Single substitutions in a nanobody directed at a Veg family protein

The target is a Veg family protein from Bacillota, and the sequence used may represent one domain of it: MNVDKVRSEIKSKEGKILHFKFNGSRNQIVEFEGEIIETYQAIFVVKLTDNNIKSFSYSDLITSSLEIFK

The starting binder is a 120-residue nanobody (VHH): EVQLVESGGGLVQAGGSLRLSCAASGFISSKSLVYWYRQAPGKEREWVAAILSSGSTYYADSVKGRFTISRDNSKNTVYLQMNSLKPEDTAVYYCNVIDLLRGGGAEEYWGQGTQVTVSS

Folding the sequences together gives this model.
Amino acid sequence: MNVDKVRSEIKSKEGKILHFKFNGSRNQIVEFEGEIIETYQAIFVVKLTDNNIKSFSYSDLITSSLEIFK
Amino acid sequence: EVQLVESGGGLVQAGGSLRLSCAASGFISSKSLVYWYRQAPGKEREWVAAILSSGSTYYADSVKGRFTISRDNSKNTVYLQMNSLKPEDTAVYYCNVIDLLRGGGAEEYWGQGTQVTVSS
């Protein structure tokens, strides 16, 4: 999957509460729910349900370091 | 090479105010994303506030209504105004900048931190 396609998919999901799974170092998995609130050329911003704000790159999705579920 | 320098920390009594500054030494786009984090001794670093490329601002629940993030692009500086300070706000405060590059990439920078101590 190329970055242009991933960016388009992420843009289409703005404003929806989604489930995320982040595959961290040493196989630590962190799961959270949040809303994609802003998208940029290289990154997008998620507002978590606890109101924290985090940025992720589209590369995180391409490498499956970050996964998105409904 | 871009360097971020936080300043404005110090010792203040509860109920007092401080204004933190995060200044960049090199060019950073006015569309950069800027985050403030803090870390108290023995605790994990926690997010405090953000100002996004759009100009939208966001705050952690623990500081909402007391802290205000703002940007002065003419000085390449972001501020965190901290009012009604509590002892629980005691921490080292870090700025984190994500600069959006013209080629579509992004570059992340961190400052060295500035100590804020709130006495009761």
């Amino acid at each position: 999957m190329n970055v242009d396609k991933v960016r388009s998919e992420i843009k289409s999901k703005e404003g929806k509460i989604l489930h995320f799974k982040f595959n961290g170092s040493r196989n630590q998995i962190v799961e959270f729910e949040g809303e994609i609130i802003e998208t940029y050329q290289a990154i997008f911003v998620v507002k978590l349900t606890d109101n924290n704000i985090k940025s992720f790159s589209y590369s995180d999705l391409i490498t499956s370091s970050l996964e998105i579920f409904k | 090479e871009v360097q971020l320098v936080e300043s404005g920390g110090g010792l203040v009594q509860a109920g007092g105010s401080l204004r933190l500054s995060c200044a960049a030494s090199g060019f950073i786009s006015s569309k950069s994303l800027v985050y403030w984090y803090r870390q108290a001794p023995g605790k994990e670093r926690e997010w405090v506030a953000a100002i996004l490329s759009s100009g939208s601002t966001y705050y952690a629940d623990s500081v909402k209504g007391r802290f205000t993030i703002s940007r002065d692009n003419s000085k390449n500086t972001v501020y965190l105004q901290m009012n009604s300070l509590k002892p629980e706000d005691t921490a080292v405060y870090y700025c984190n900048v994500i600069d959006l590059l013209r080629g579509g990439g992004a570059e992340e920078y961190w400052g060295q931190g500035t100590q804020v101590t709130v006495s009761s």

The site comprises target strand residues Ile37, Glu38, Ile43, Val45 and Asn51 through Ser55, with loop residues Tyr40, Gln41, Ala42 and Asp50. Numbering runs sequentially along each chain and follows no antibody scheme. All structures and binding effects are computed, and confirming them would take experiments. Each step makes one substitution in the parent sequence, the best binder so far.

The first step makes L33F in CDR1, where the leucine rests against target Tyr40 and Ile43. The variant is predicted to underperform the parent sequence by a wide margin. It has no reliable placement on the target, possibly because a rigid aromatic ring does not fit the space that leucine fills. Leu33 stays.

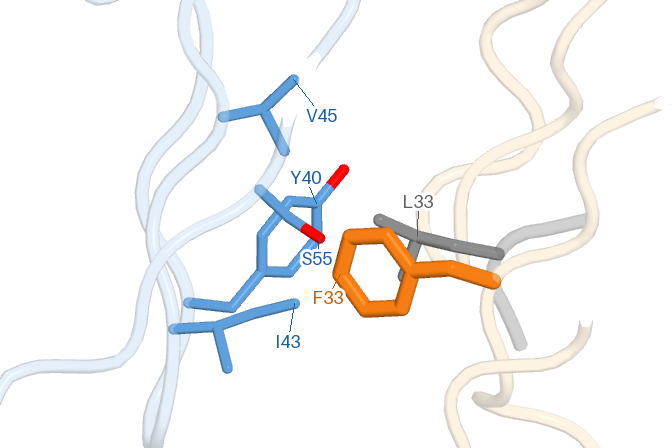
L33F is shown with the old side chain in gray, the new one in orange, and target Tyr40, Ile43, Val45 and Ser55 in blue. Dashes in these pictures mark polar contacts in a single prediction; the text counts only contacts that most of the models share.

G104R replaces a CDR3 glycine that grazes target Gln41 and Ala42. In the prediction, binding is probably indistinguishable from that of the parent sequence, which is kept. The arginine also reaches target Val3 and Arg7, but all its contacts are glancing and apparently add little.

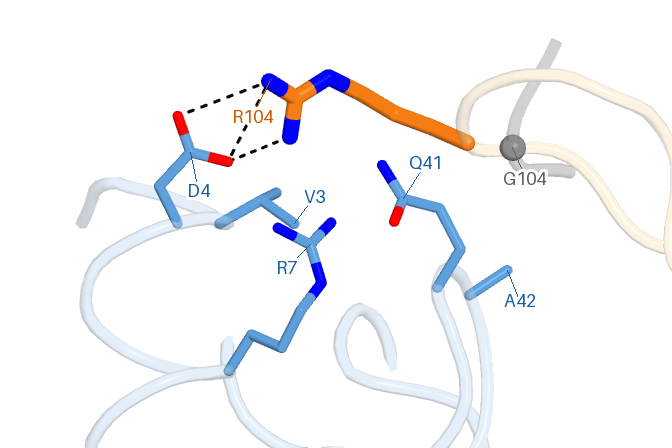
G104R is shown with target Val3, Asp4, Arg7, Gln41 and Ala42.

Y58K removes a CDR2 tyrosine that lies against target Ile37 and Ile53. Applied to this binder, it is predicted to be highly detrimental and is dropped. No dependable bound arrangement emerges. A flexible, charged lysine is probably a poor cover for two hydrophobic isoleucines.

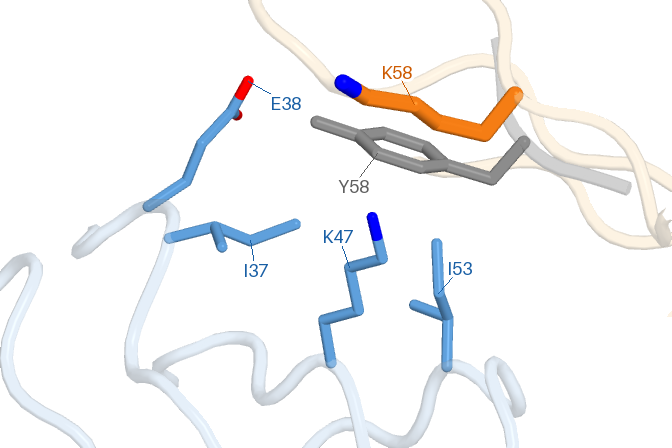
Y58K is shown with target Ile37, Glu38, Lys47 and Ile53.

S56L changes a CDR2 serine in marginal contact with target Glu38. Here the substitution keeps predicted binding steady and is not adopted. Leucine likewise only brushes the glutamate, whose charged end presumably offers little to a nonpolar side chain.

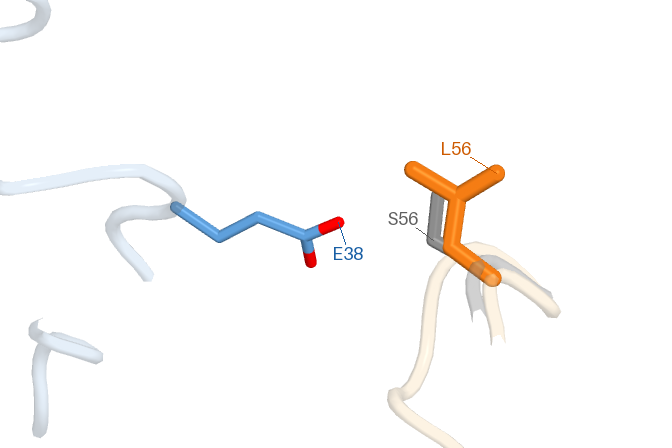
S56L is shown with target Glu38.

A106W enlarges a CDR3 alanine that just reaches target Ala42 and Ile43. With it in place, modelled binding is about the same as for the parent sequence, so alanine is retained. The tryptophan settles against target Ala42, Ile43 and Ser57, and the contacts do not explain why this added packing brings no gain.

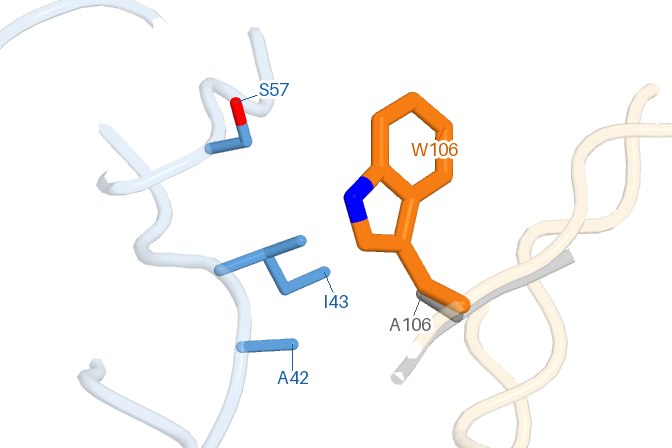
A106W is shown with target Ala42, Ile43 and Ser57.

Y58R returns to the CDR2 tyrosine covering target Ile37 and Ile53. The resulting binder is computed to fall far short of the parent sequence, and its position on the target is uncertain. Arginine and lysine fare alike, which suggests that this patch prefers an uncharged ring to a long cation. Tyr58 is kept.

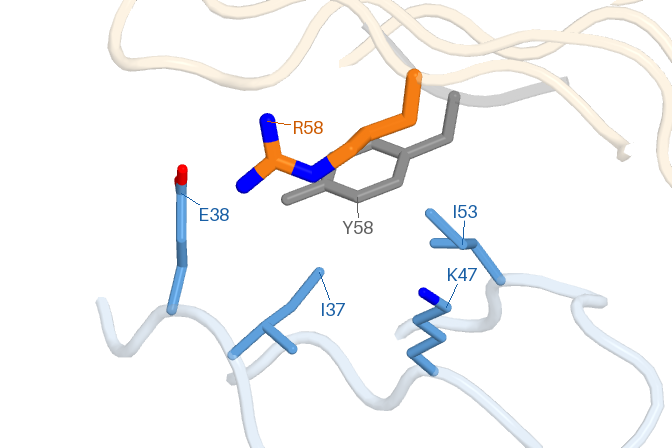
Y58R is shown with target Ile37, Glu38, Lys47 and Ile53.

G105S adds a small polar side chain to a CDR3 glycine that skims target Ala42. Predicted binding is probably no different from that of the parent sequence, which stands. Serine makes the same faint contact, so the loop seems to accommodate it without benefit.

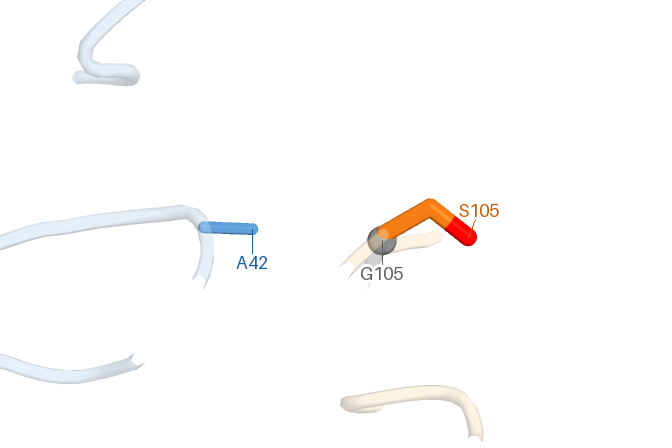
G105S is shown with target Ala42.

L101P replaces a CDR3 leucine that has no consistent contact with the target. The substitution is predicted to benefit binding and enters the parent sequence. The backbones of binder Pro101 and Gly105 now hydrogen-bond to target Gln41, while binder Leu100 gains packing against Gln41 and binder Ile98 against target Ile43. Proline restricts backbone rotation, so it may favor a loop shape that presents several neighbors to the target.

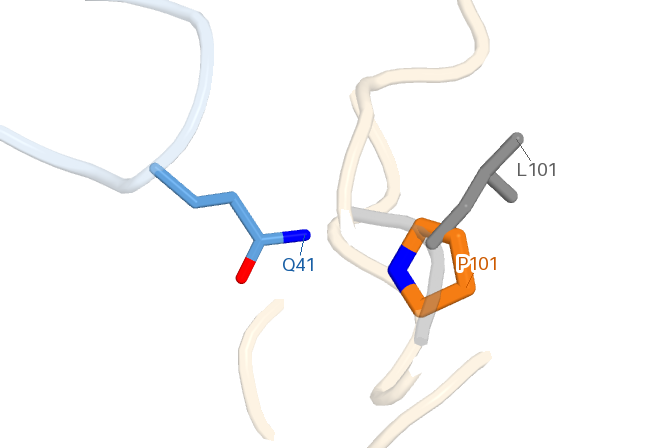
L101P is shown with target Gln41.

G103S, made with Pro101 present, alters a CDR3 glycine that has no stable partner on the target. Here the change leaves computed binding level and is not carried forward. Serine finds no partner either, consistent with a position outside the interface.

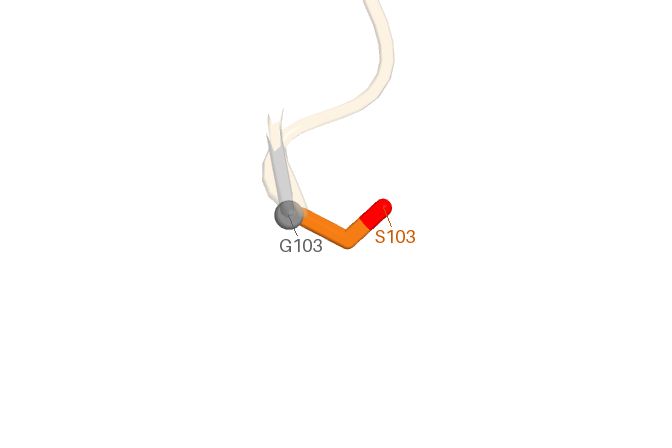
G103S is shown with no target residue close enough to draw.

G105N replaces the CDR3 glycine whose backbone now hydrogen-bonds to target Gln41. With asparagine in place, binding is predicted to be much weaker than for the parent sequence, and glycine stays. The new residue has no lasting target contact, and binder Leu100 and Pro101 also lose their hold on Gln41. Since serine was tolerated before Pro101 was introduced, the cost may reflect the larger side chain, the altered loop, or both.

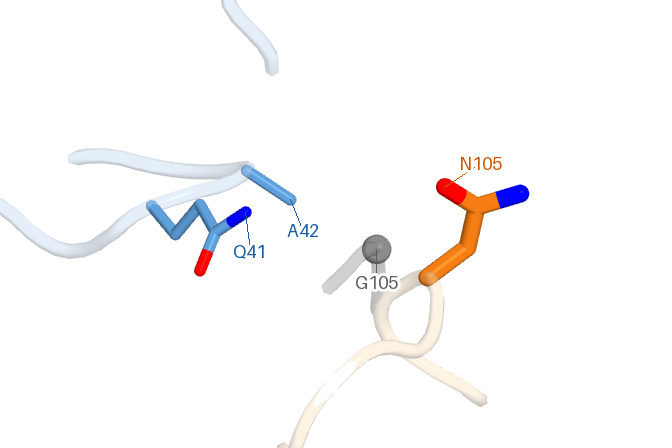
G105N is shown with target Gln41 and Ala42.

G104S changes the adjacent glycine, which lightly contacts target Gln41. This variant underperforms the parent sequence in the prediction and is set aside. The serine grazes target Ala42, while binder Leu100, Pro101 and Gly105 all lose their interactions with Gln41. Arginine was neutral here in the earlier loop, so glycine's flexibility may matter only once the loop engages Gln41.

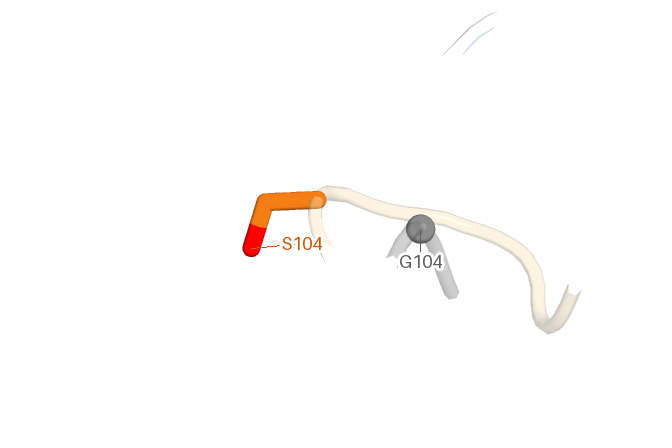
G104S is shown with the old binder laid onto the new pose and no target residue near enough to draw.

L52R puts a positive charge in CDR2, where the leucine sits against target Glu38 and Val45. Modelled binding is probably far looser than for the parent sequence, and the substitution is rejected. No trustworthy complex is obtained. Although arginine could in principle pair with the glutamate, it may be too long and polar for this space.

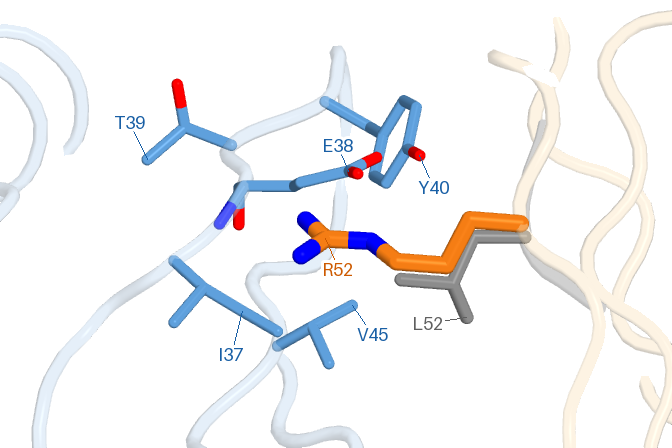
The L52R variant is laid onto the earlier design's pose, with target Ile37, Glu38, Thr39, Tyr40 and Val45.

L52G removes the same side chain from its place against target Glu38 and Val45. Applied to this binder, the change is predicted to be severely detrimental, so Leu52 remains. The variant cannot be placed with confidence. Together with the arginine result, this suggests a need for nonpolar bulk of moderate size.

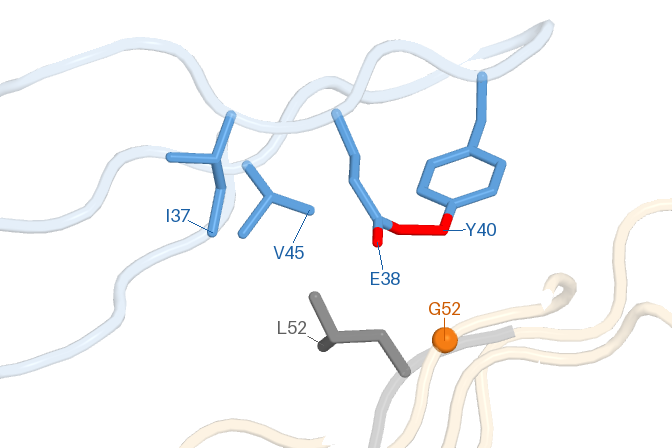
L52G is shown with target Ile37, Glu38, Tyr40 and Val45.

E107P replaces a CDR3 glutamate that makes no sustained target contact. Here the substitution lowers predicted binding and is discarded. Proline also stays clear of the target. Binder Ala106 gains packing against target Ile43, but binder Ile98 loses it, and binder Leu100 and Pro101 release target Gln41. A backbone constraint at this point likely shifts the loop into a less favorable shape.

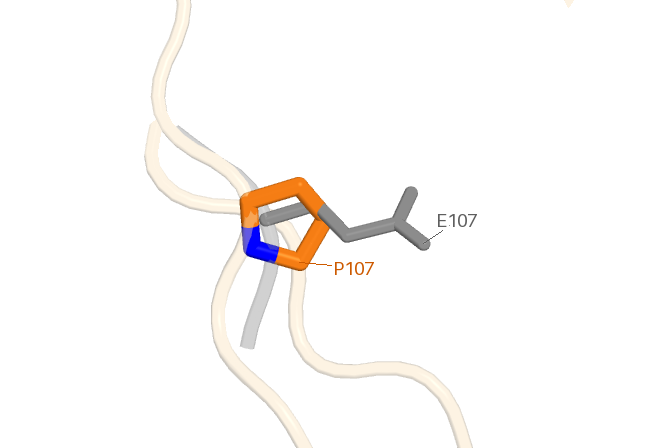
E107P is shown with no target residue within drawing distance.

L100F enlarges the CDR3 leucine nestled against target Tyr40, Gln41 and Ile43. With it in place, computed binding is much weaker than for the parent sequence, which keeps leucine. Phenylalanine still meets Tyr40 and Ile43 but no longer Gln41, and binder Leu52 loses its packing against target Val45. An effect reaching CDR2 suggests that the ring changes how the whole binder sits.

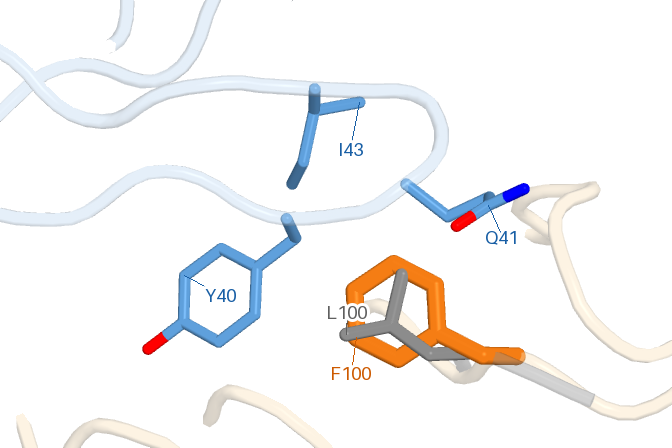
L100F is shown with target Tyr40, Gln41 and Ile43.

A106I revisits the CDR3 alanine at the edge of target Ala42 and Ile43. The binder is expected to underperform the parent sequence and is not retained. Isoleucine presses against both residues, but binder Ile98 loses target Ile43, and binder Leu100 and Pro101 lose target Gln41. The larger tryptophan was neutral before Pro101, so branching near the backbone or the changed loop is a likelier cause than size alone.

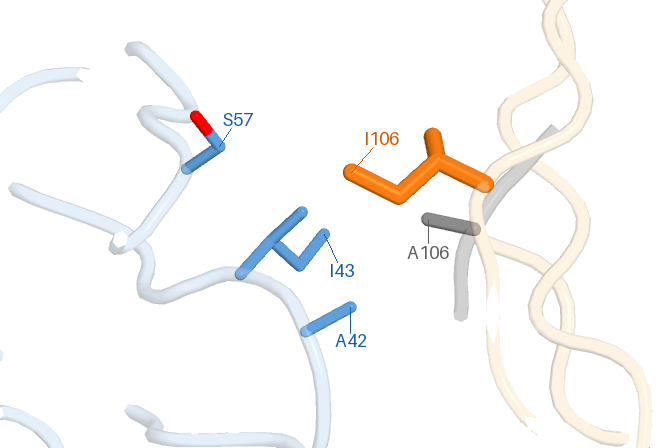
A106I is shown with target Ala42, Ile43 and Ser57.

S53A removes the hydroxyl from a CDR2 serine that lies against target Tyr40 and makes a backbone hydrogen bond to it. The prediction points to tighter binding than for the parent sequence, and the substitution is adopted. Alanine keeps both interactions, while binder Ser54 gains a backbone hydrogen bond to Tyr40 and binder Ser56 a hydrogen bond to target Glu38. Losing the hydroxyl may let the loop settle closer to the target.

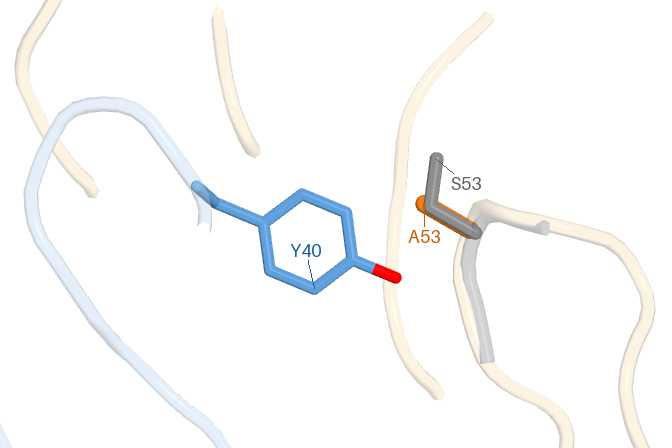
S53A is shown with target Tyr40.

The best design overall carries S53A and L101P: EVQLVESGGGLVQAGGSLRLSCAASGFISSKSLVYWYRQAPGKEREWVAAILASGSTYYADSVKGRFTISRDNSKNTVYLQMNSLKPEDTAVYYCNVIDLPRGGGAEEYWGQGTQVTVSS

It is predicted to bind far better than the starting nanobody, with moderate confidence in the modelled interface. The contacts with target Gln41 that appear with L101P are not among this design's steady contacts, so their lasting contribution is uncertain.

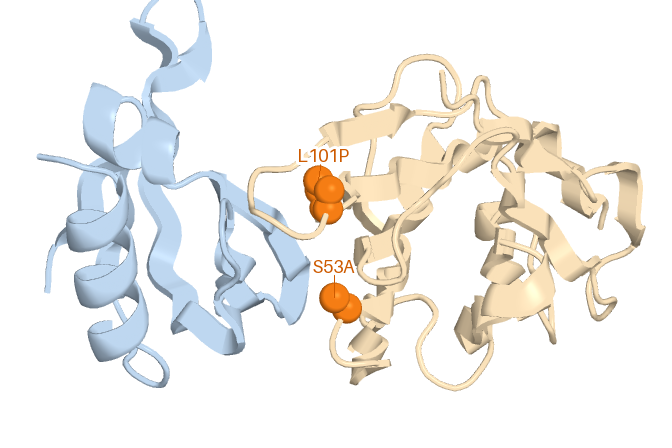
The final complex is shown with the target in pale blue, the binder in pale orange, and the side chains changed by S53A and L101P as orange spheres.

The predictions favor a binder that covers this target's hydrophobic residues with closely fitted side chains. That means leucines at binder positions 33 and 100 against target Tyr40 and Ile43, leucine at 52 against target Glu38 and Val45, and tyrosine at 58 over target Ile37 and Ile53. In CDR2 they favor a small nonpolar residue at 53 against Tyr40, with Ser54 and Ser56 hydrogen-bonding to Glu38. In CDR3 they favor proline at 101, accompanied by glycines at 104 and 105, with Ile98 resting on target Ile43. Binder Tyr35, Trp47 and Asp61 contact the target strand from Asn51 to Ser55, although their importance is untested.

The predictions disfavor phenylalanine at binder position 33 or 100, a positive charge at 52 or 58, and loss of the side chain at 52. Once Pro101 is present, they also disfavor serine at 104, asparagine at 105, isoleucine at 106 and proline at 107. Added bulk at the rim brings no predicted gain, whereas both favored substitutions use smaller side chains and coincide with new contacts made by their neighbors.